Side-chain swaps in a minibinder designed against ferredoxin

The target was ferredoxin, with the sequence: MAFIVTDNCIKCKYTDCVEVCPVDCFYEGPNFLVIDPDECIDCALCEPECPAEAIFSEDELPADQVQFVELNAELAGKWPNITEKKDPLPDAEEWDGKPDKLQYLEK

The starting binder had the sequence: GVHRVVVEARRRKTDKKILVIELDIERDGNKYFVFFTFEKDKKENVYRLTTIKLFMLINGLYKPFKPGSSSIEYLRKVVKKLGIKNVIVELNQ

Predicted structure:
Amino acid sequence: MAFIVTDNCIKCKYTDCVEVCPVDCFYEGPNFLVIDPDECIDCALCEPECPAEAIFSEDELPADQVQFVELNAELAGKWPNITEKKDPLPDAEEWDGKPDKLQYLEK
Amino acid sequence: GVHRVVVEARRRKTDKKILVIELDIERDGNKYFVFFTFEKDKKENVYRLTTIKLFMLINGLYKPFKPGSSSIEYLRKVVKKLGIKNVIVELNQ
Repeated sequence: MAFIVTDNCIKCKYTDCVEVCPVDCFYEGPNFLVIDPDECIDCALCEPECPAEAIFSEDELPADQVQFVELNAELAGKWPNITEKKDPLPDAEEWDGKPDKLQYLEK
Repeated sequence: GVHRVVVEARRRKTDKKILVIELDIERDGNKYFVFFTFEKDKKENVYRLTTIKLFMLINGLYKPFKPGSSSIEYLRKVVKKLGIKNVIVELNQ
């Protein structure tokens, strides 16, 4: 089982979670982060660190977020590894809490 | 001075590529979490230590910090004393 980055991370990309991943299994796109589920050790350290509250254990995913399981795995295979925290996206506070942001995802 | 130290160890992951061991350390009311990542040596069928990461729990949040060389050496000794089979703790060159 793994942790999954979900919808609210889109357009926010706070990256606080990256700093506490013991195995560096986060991968970054232009406006989203993903976790490689094969590398994740299920330690949960990242979950409380996300200001957008966008990270869930696979077992505790909200029903409307289950599509992110496959999306995290797919994008982790395409995107570069991120191992250090970065500044949030410029408009993170504006987008934080808005629903249905998958349409804005940049691959 | 004298400090109370409690160490609990658990195996977080073991597969054909990596082994991850977590130490939960409590010292003087502070909680620390140490993660050792070992990579499998295909030739010798053993796991060799490649990475140590340390976090402190502060107000419900985990804060990373980089241990000094003496702290790293101490942590390597702790792992060796745990006697985990097929694990080799060596200094990185």

All structures and binding effects described here were computed, not measured, and may be mistaken.

The first variant carried Pro64Glu, in the binder's fifth strand, where the proline had rested against Glu19 in a target helix. Predicted affinity was far lower than for the starting design, which remained the running best. No reliable bound arrangement emerged. The swap probably put one negative charge beside another, and it also removed proline's restraint on the backbone.

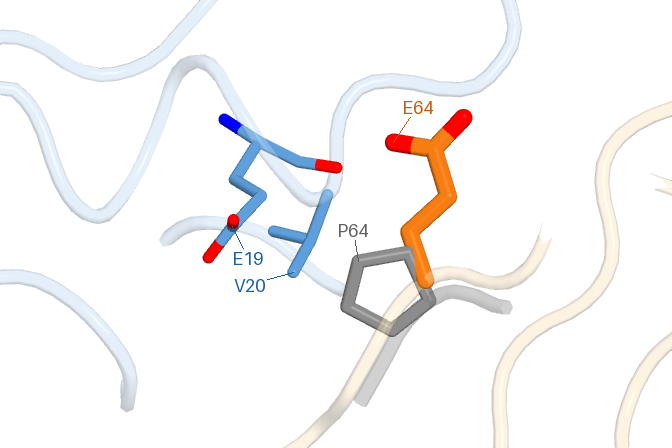
Pro64Glu laid onto the earlier design's pose near target Glu19 and Val20, with the old side chain gray, the new one orange and target residues blue. Dashes in these pictures mark polar contacts in a single prediction; a bond that most other predictions lack is treated as absent in the text.

Phe33Arg replaced a third-strand residue that had made no lasting contact with the target. Computed binding went up, and this variant became the running best. Arg33 hydrogen-bonded to the backbone of target Cys43 and lay against Leu45, suggesting that a long side chain with a donor at its tip suited this loop. Elsewhere, binder Lys63 gained a salt bridge to target Glu49. Binder Lys53 lost its hydrogen bond to target Cys21, and binder Tyr62 lost its contact with Pro48 and its backbone hydrogen bond to Glu49.

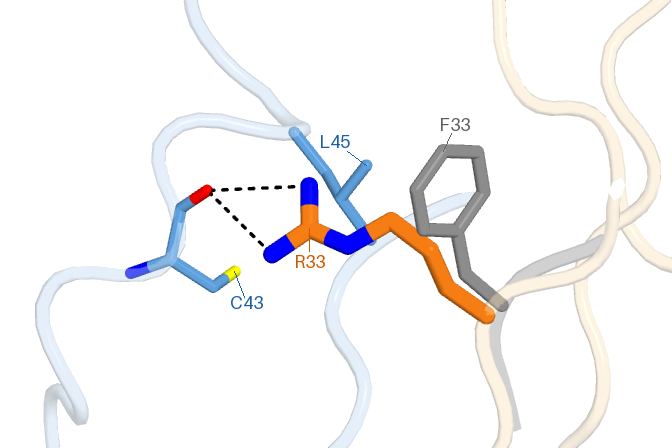
Phe33Arg beside target Cys43 and Leu45.

With Arg33 carried forward, Lys40Leu changed another third-strand residue that had no consistent target contact. Predicted affinity was essentially unchanged, and the swap was not kept. Leu40 likewise stayed clear of the target, which probably explains why trading a charged side chain for a hydrophobic one mattered so little.

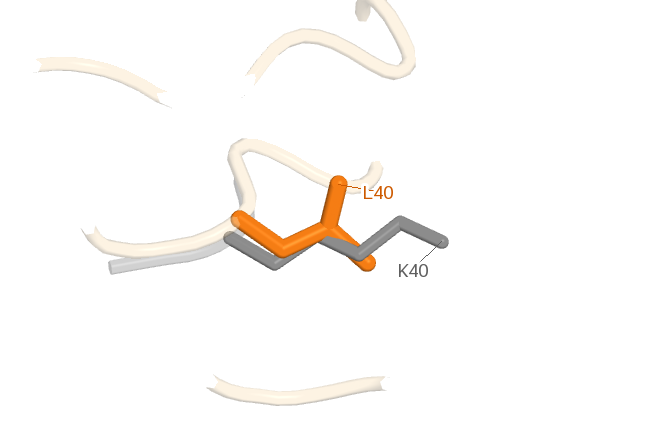
Lys40Leu, with no target residue near enough to be drawn.

Phe55His altered the fourth strand, where the phenyl ring had sat against target Val20, Pro22 and Leu45. The modelled interaction got weaker than that of the running best. His55 still touched Pro22 and Leu45 and hydrogen-bonded to the backbone of target Val20, while binder Leu61 lost contact with target Glu49. The new bond apparently did not make up for placing a smaller, more polar ring on a hydrophobic patch.

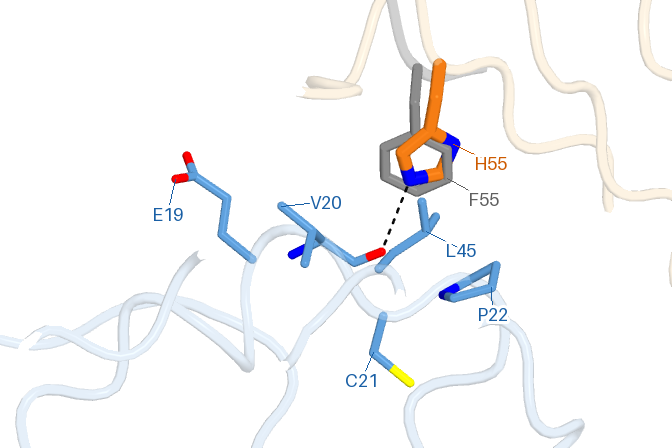
Phe55His among target Glu19, Val20, Cys21, Pro22 and Leu45.

Val20Lys changed the binder's own Val20, a second-strand residue that had touched Ile41 in a target loop. This variant was a much poorer predicted binder and was set aside. The complex could not be modelled with confidence. Lysine may have been too long for the space that valine filled, and its charge would have had a hydrophobic neighbour.

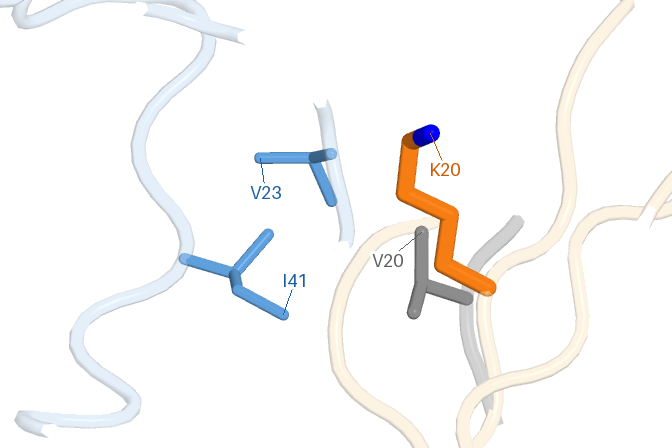
Binder Val20Lys near target Val23 and Ile41.

In the fifth strand, Leu61Met replaced a leucine that had leaned on the helical target residues Pro48 and Glu49. Computed binding went down relative to the running best. Met61 touched the same residues, so the contacts did not explain the loss. Possibly the slimmer, more flexible methionine fitted the surface less snugly.

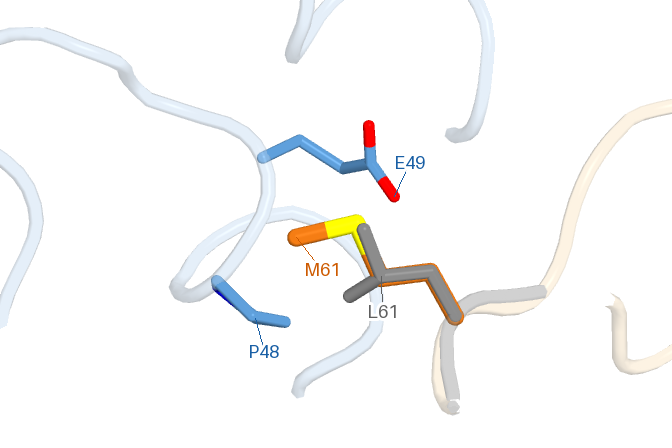
Leu61Met beside target Pro48 and Glu49.

Leu61Ile exchanged the same leucine, with its contacts to target Pro48 and Glu49, for an isomer. Predicted affinity fell sharply, and Leu61 stayed. No dependable placement on the target was found. Isoleucine is about as hydrophobic as leucine but branches closer to the backbone, so this result, together with that for methionine, suggested a need for leucine's particular shape.

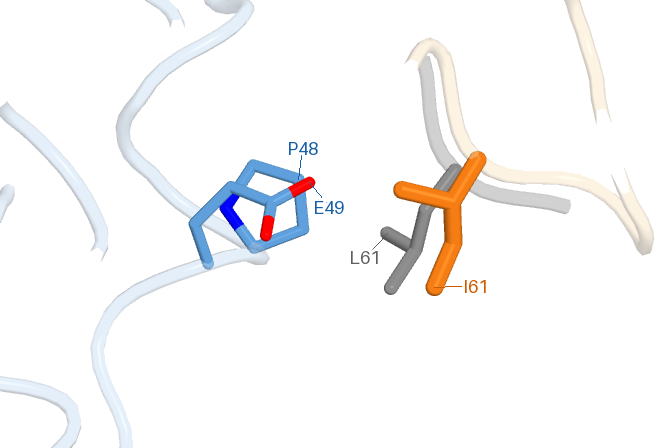
Leu61Ile laid onto the earlier design's pose, beside target Pro48 and Glu49.

Phe55Ile put a branched aliphatic side chain in place of the ring that had covered target Val20, Pro22 and Leu45. The modelled interaction became much weaker, and the running best was unchanged. The binder's position on the target was uncertain. Since histidine had cost less, a flat ring seemed to matter here beyond hydrophobicity alone.

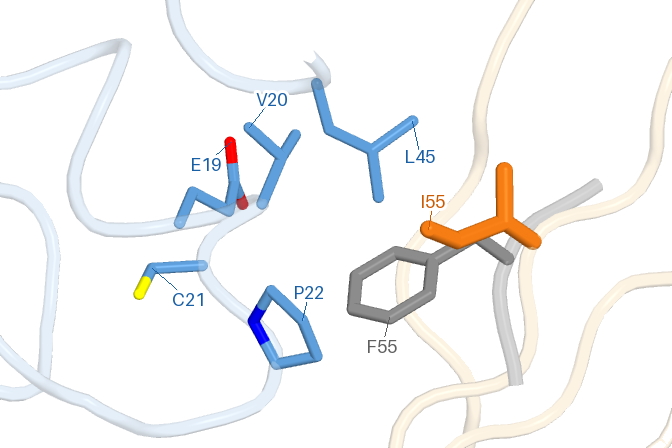
Phe55Ile near target Glu19, Val20, Cys21, Pro22 and Leu45.

Lys53Trp replaced a fourth-strand lysine that had lain against target Pro22 and formed a salt bridge with Asp24, both in a loop. The result was a far poorer predicted binder than the running best, with no trustworthy model of the complex. Tryptophan can stack on proline, but it could not have paired with the aspartate's charge and may have been too bulky.

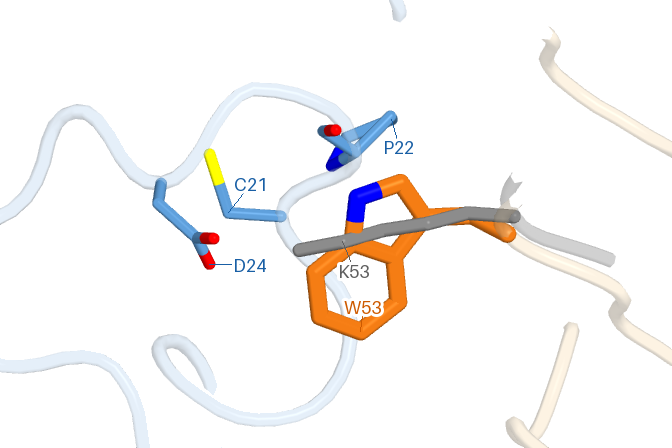
Lys53Trp laid onto the earlier design's pose, near target Cys21, Pro22 and Asp24.

Phe55Glu introduced an acid where the ring had met target Val20, Pro22 and Leu45. Computed binding dropped steeply, so Phe55 was retained. The variant had no well-defined bound position. Glutamate offered neither a ring nor much nonpolar surface, and its charge would probably have been unwelcome on a hydrophobic patch next to target Glu19.

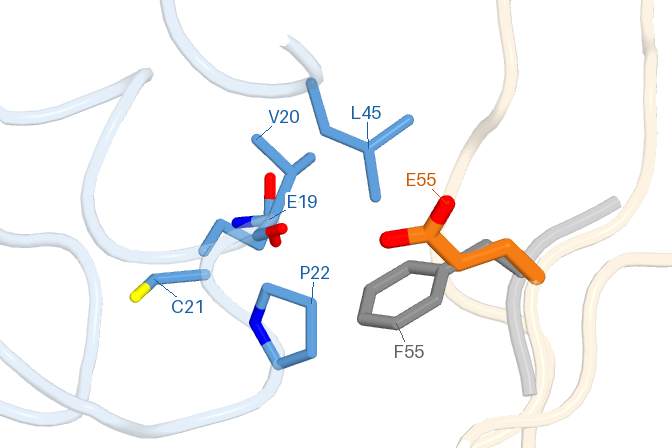
Phe55Glu laid onto the earlier design's pose, near target Glu19, Val20, Cys21, Pro22 and Leu45.

Lys53Asn substituted a short, neutral amide for the lysine that had reached past target Pro22 to Asp24. Predicted affinity was much lower than for the running best, and no convincing complex was obtained. Because a small replacement had now fared like a large one, the missing positive charge was a likelier common cause than crowding.

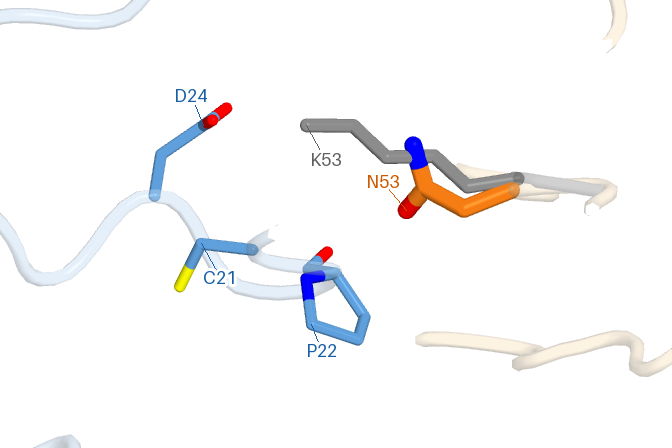
Lys53Asn laid onto the earlier design's pose, near target Cys21, Pro22 and Asp24.

Val20Leu lengthened the binder residue that had touched target Ile41 while keeping it hydrophobic. The modelled interaction weakened greatly, and the swap was dropped. How this variant would sit on the target was unclear. Leucine and lysine both extend further than valine and lack its branch next to the backbone, so the site probably needed a compact side chain well suited to a strand.

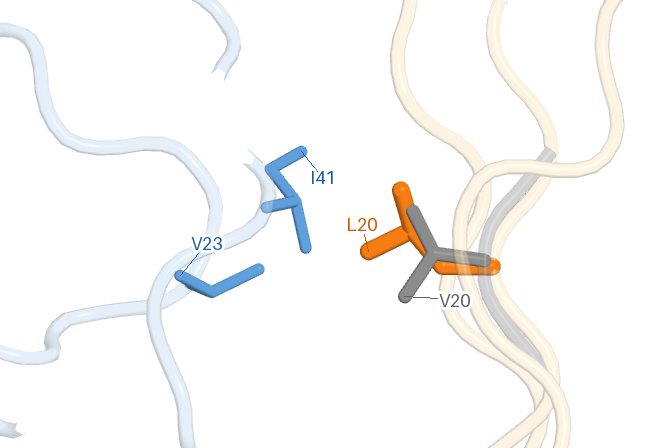
Binder Val20Leu near target Val23 and Ile41.

Phe35Ile changed a third-strand residue whose ring had nestled among target Pro22, Ile41, Cys43 and Leu45. Against the running best, computed binding went down by a wide margin. No bound arrangement could be assigned with confidence. The phenylalanine had spanned two target loops, and the shorter isoleucine presumably could not fill the space between them.

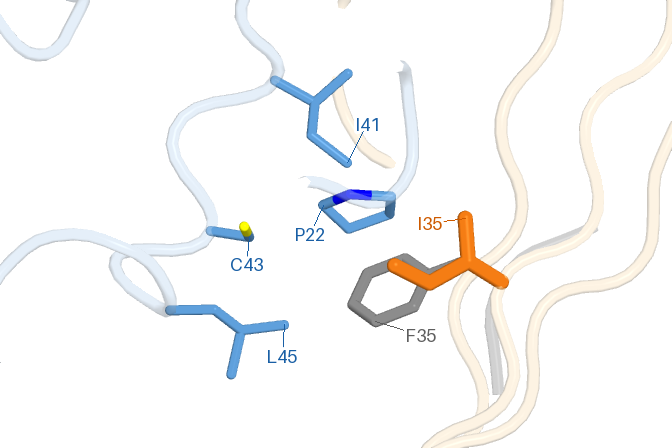
Phe35Ile laid onto the earlier design's pose, among target Pro22, Ile41, Cys43 and Leu45.

Lys53Glu reversed the charge of the residue that had touched target Pro22 and paired with Asp24. It made a much poorer predicted binder, and Lys53 remained. Modelling gave no reliable complex. Like tryptophan and asparagine, glutamate could not supply the salt bridge, and it probably repelled Asp24 as well.

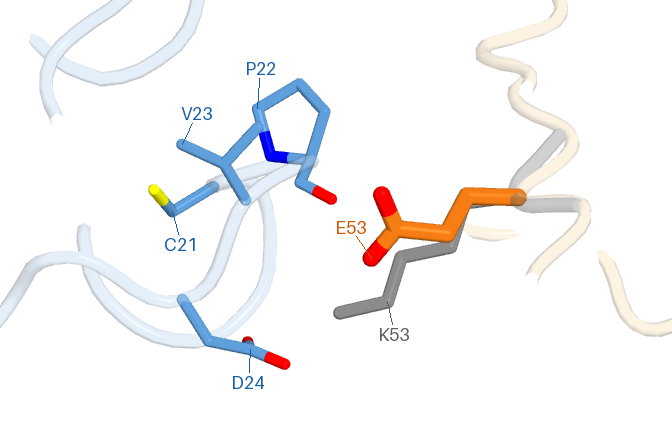
Lys53Glu near target Cys21, Pro22, Val23 and Asp24.

Arg12Gln lay in the first strand, where the arginine of the running best had hydrogen-bonded to the backbone of target Ile41 and Asp42 and rested on Ile41. Predicted affinity was lower, and the swap was not adopted. Gln12 made no persistent target contact, and binder Arg33 lost its hydrogen bond to target Cys43. Glutamine can donate hydrogen bonds, but it seemed to lack the reach or charge for this acidic loop.

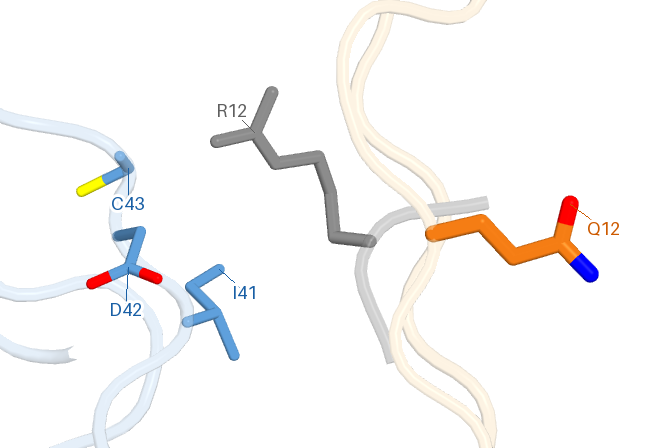
Arg12Gln near target Ile41, Asp42 and Cys43.

Arg33Asn shortened the side chain that had bonded to the backbone of target Cys43 and lain along Leu45. The modelled interaction got weaker, so Arg33 was kept. Asn33 only grazed Leu45 and did not form the hydrogen bond. Given the earlier result for phenylalanine, the position appeared to need length and a hydrogen-bond donor together.

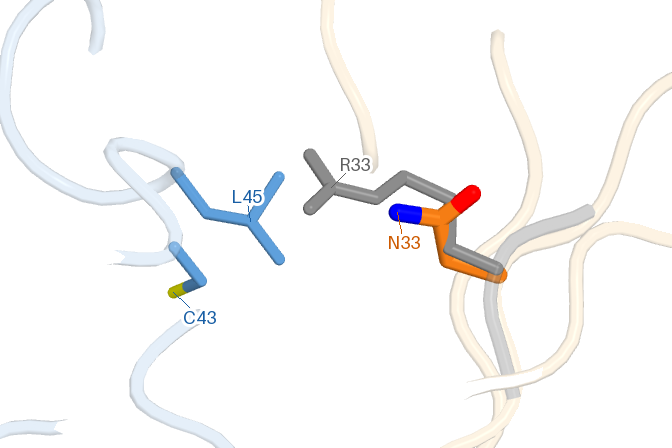
Arg33Asn beside target Cys43 and Leu45.

Glu8Lys reversed the charge of a first-strand residue that had made no regular contact with the target. Computed binding rose greatly, and this variant became the running best. Lys8 lay against target Ile41 and hydrogen-bonded to its backbone. Binder Arg10 gained contacts with target Glu39 and Ile41 and a hydrogen bond to the backbone of Cys40. Meanwhile, binder Arg12 gave up its packing against Ile41 and its bond to Asp42, and binder Lys13 lost its bond to Asp38. Replacing an acid with a base probably let the strand settle differently along this negatively charged loop, so the gain need not have come from Lys8's own contacts alone.

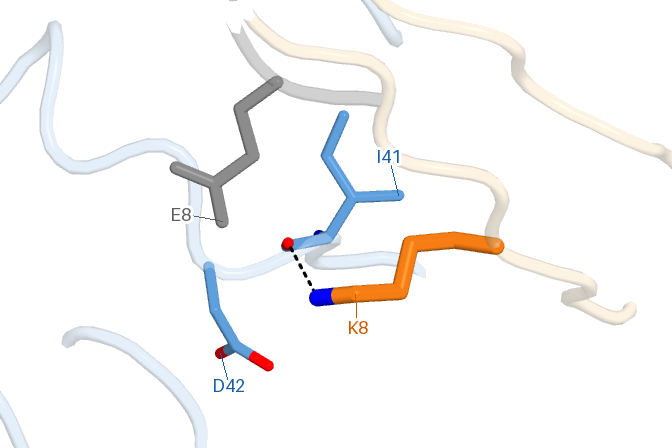
Glu8Lys near target Ile41 and Asp42, with the old binder laid onto the new pose.

With Lys8 and Arg33 in place, Arg10Glu replaced the first-strand arginine that had touched target Glu39 and Ile41, bonded to the Cys40 backbone and formed a salt bridge with Asp42. Predicted affinity was far lower, and Arg10 was retained. Glu10 only brushed target Asp38 and Glu39. Binder Lys8 lost its bond to Ile41, and binder Arg12 lost its contact with Glu39 and its bond to the backbone of target Val23, to which binder Arg11 bonded instead. Repulsion from the acidic loop had probably displaced the strand.

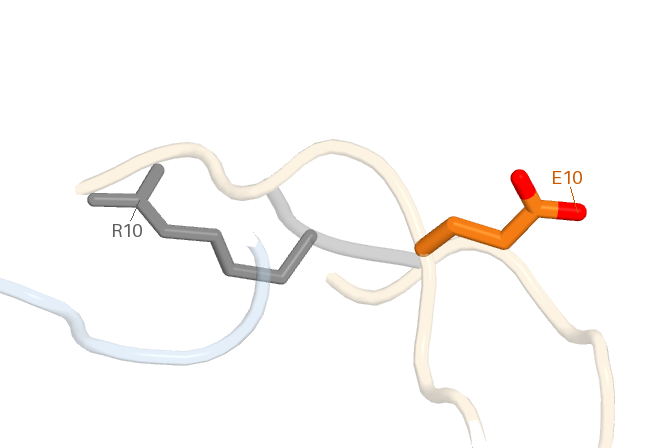
Arg10Glu, with the old binder laid onto the new pose and no target residue near enough to be drawn.

The best design overall combined Phe33Arg and Glu8Lys. It was a far better predicted binder than the starting design, with a confidently modelled interface and the sequence: GVHRVVVKARRRKTDKKILVIELDIERDGNKYRVFFTFEKDKKENVYRLTTIKLFMLINGLYKPFKPGSSSIEYLRKVVKKLGIKNVIVELNQ

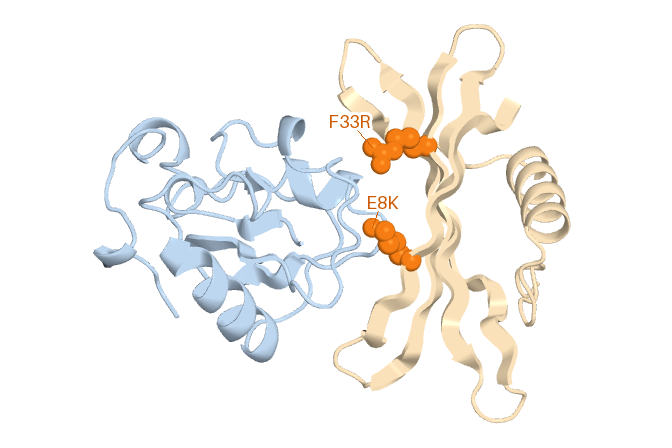
The whole final complex, with the target pale blue, the binder pale orange and the side chains that differ from the start shown as orange spheres.

Taken together, the predictions favored a binder with a hydrophobic centre bordered by long, basic side chains. At the centre, they favored phenylalanine at binder positions 35 and 55, covering target Val20, Pro22, Ile41, Cys43 and Leu45 between them. They also preferred a compact valine at binder position 20 against target Val23 and Ile41, leucine at 61 against Pro48 and Glu49, and proline over glutamate at 64 beside Glu19.

Around this centre, the modelled interface relied on positive charges and hydrogen-bond donors. Binder Lys8, Arg10 and Arg33 reached the target backbone at Ile41, Cys40 and Cys43, respectively, while binder Arg10, Arg12 and Lys53 paired with target Asp42, Glu39 and Asp24. Binder Lys13, Tyr62 and Lys63 also made contacts, but were never swapped. The predictions disfavored acids facing this acidic target, short amides in place of the long basic residues, loss of the central phenyl rings, and even conservative changes of shape at binder positions 20 and 61. Only binder position 40, away from the target, took a swap with no appreciable predicted effect.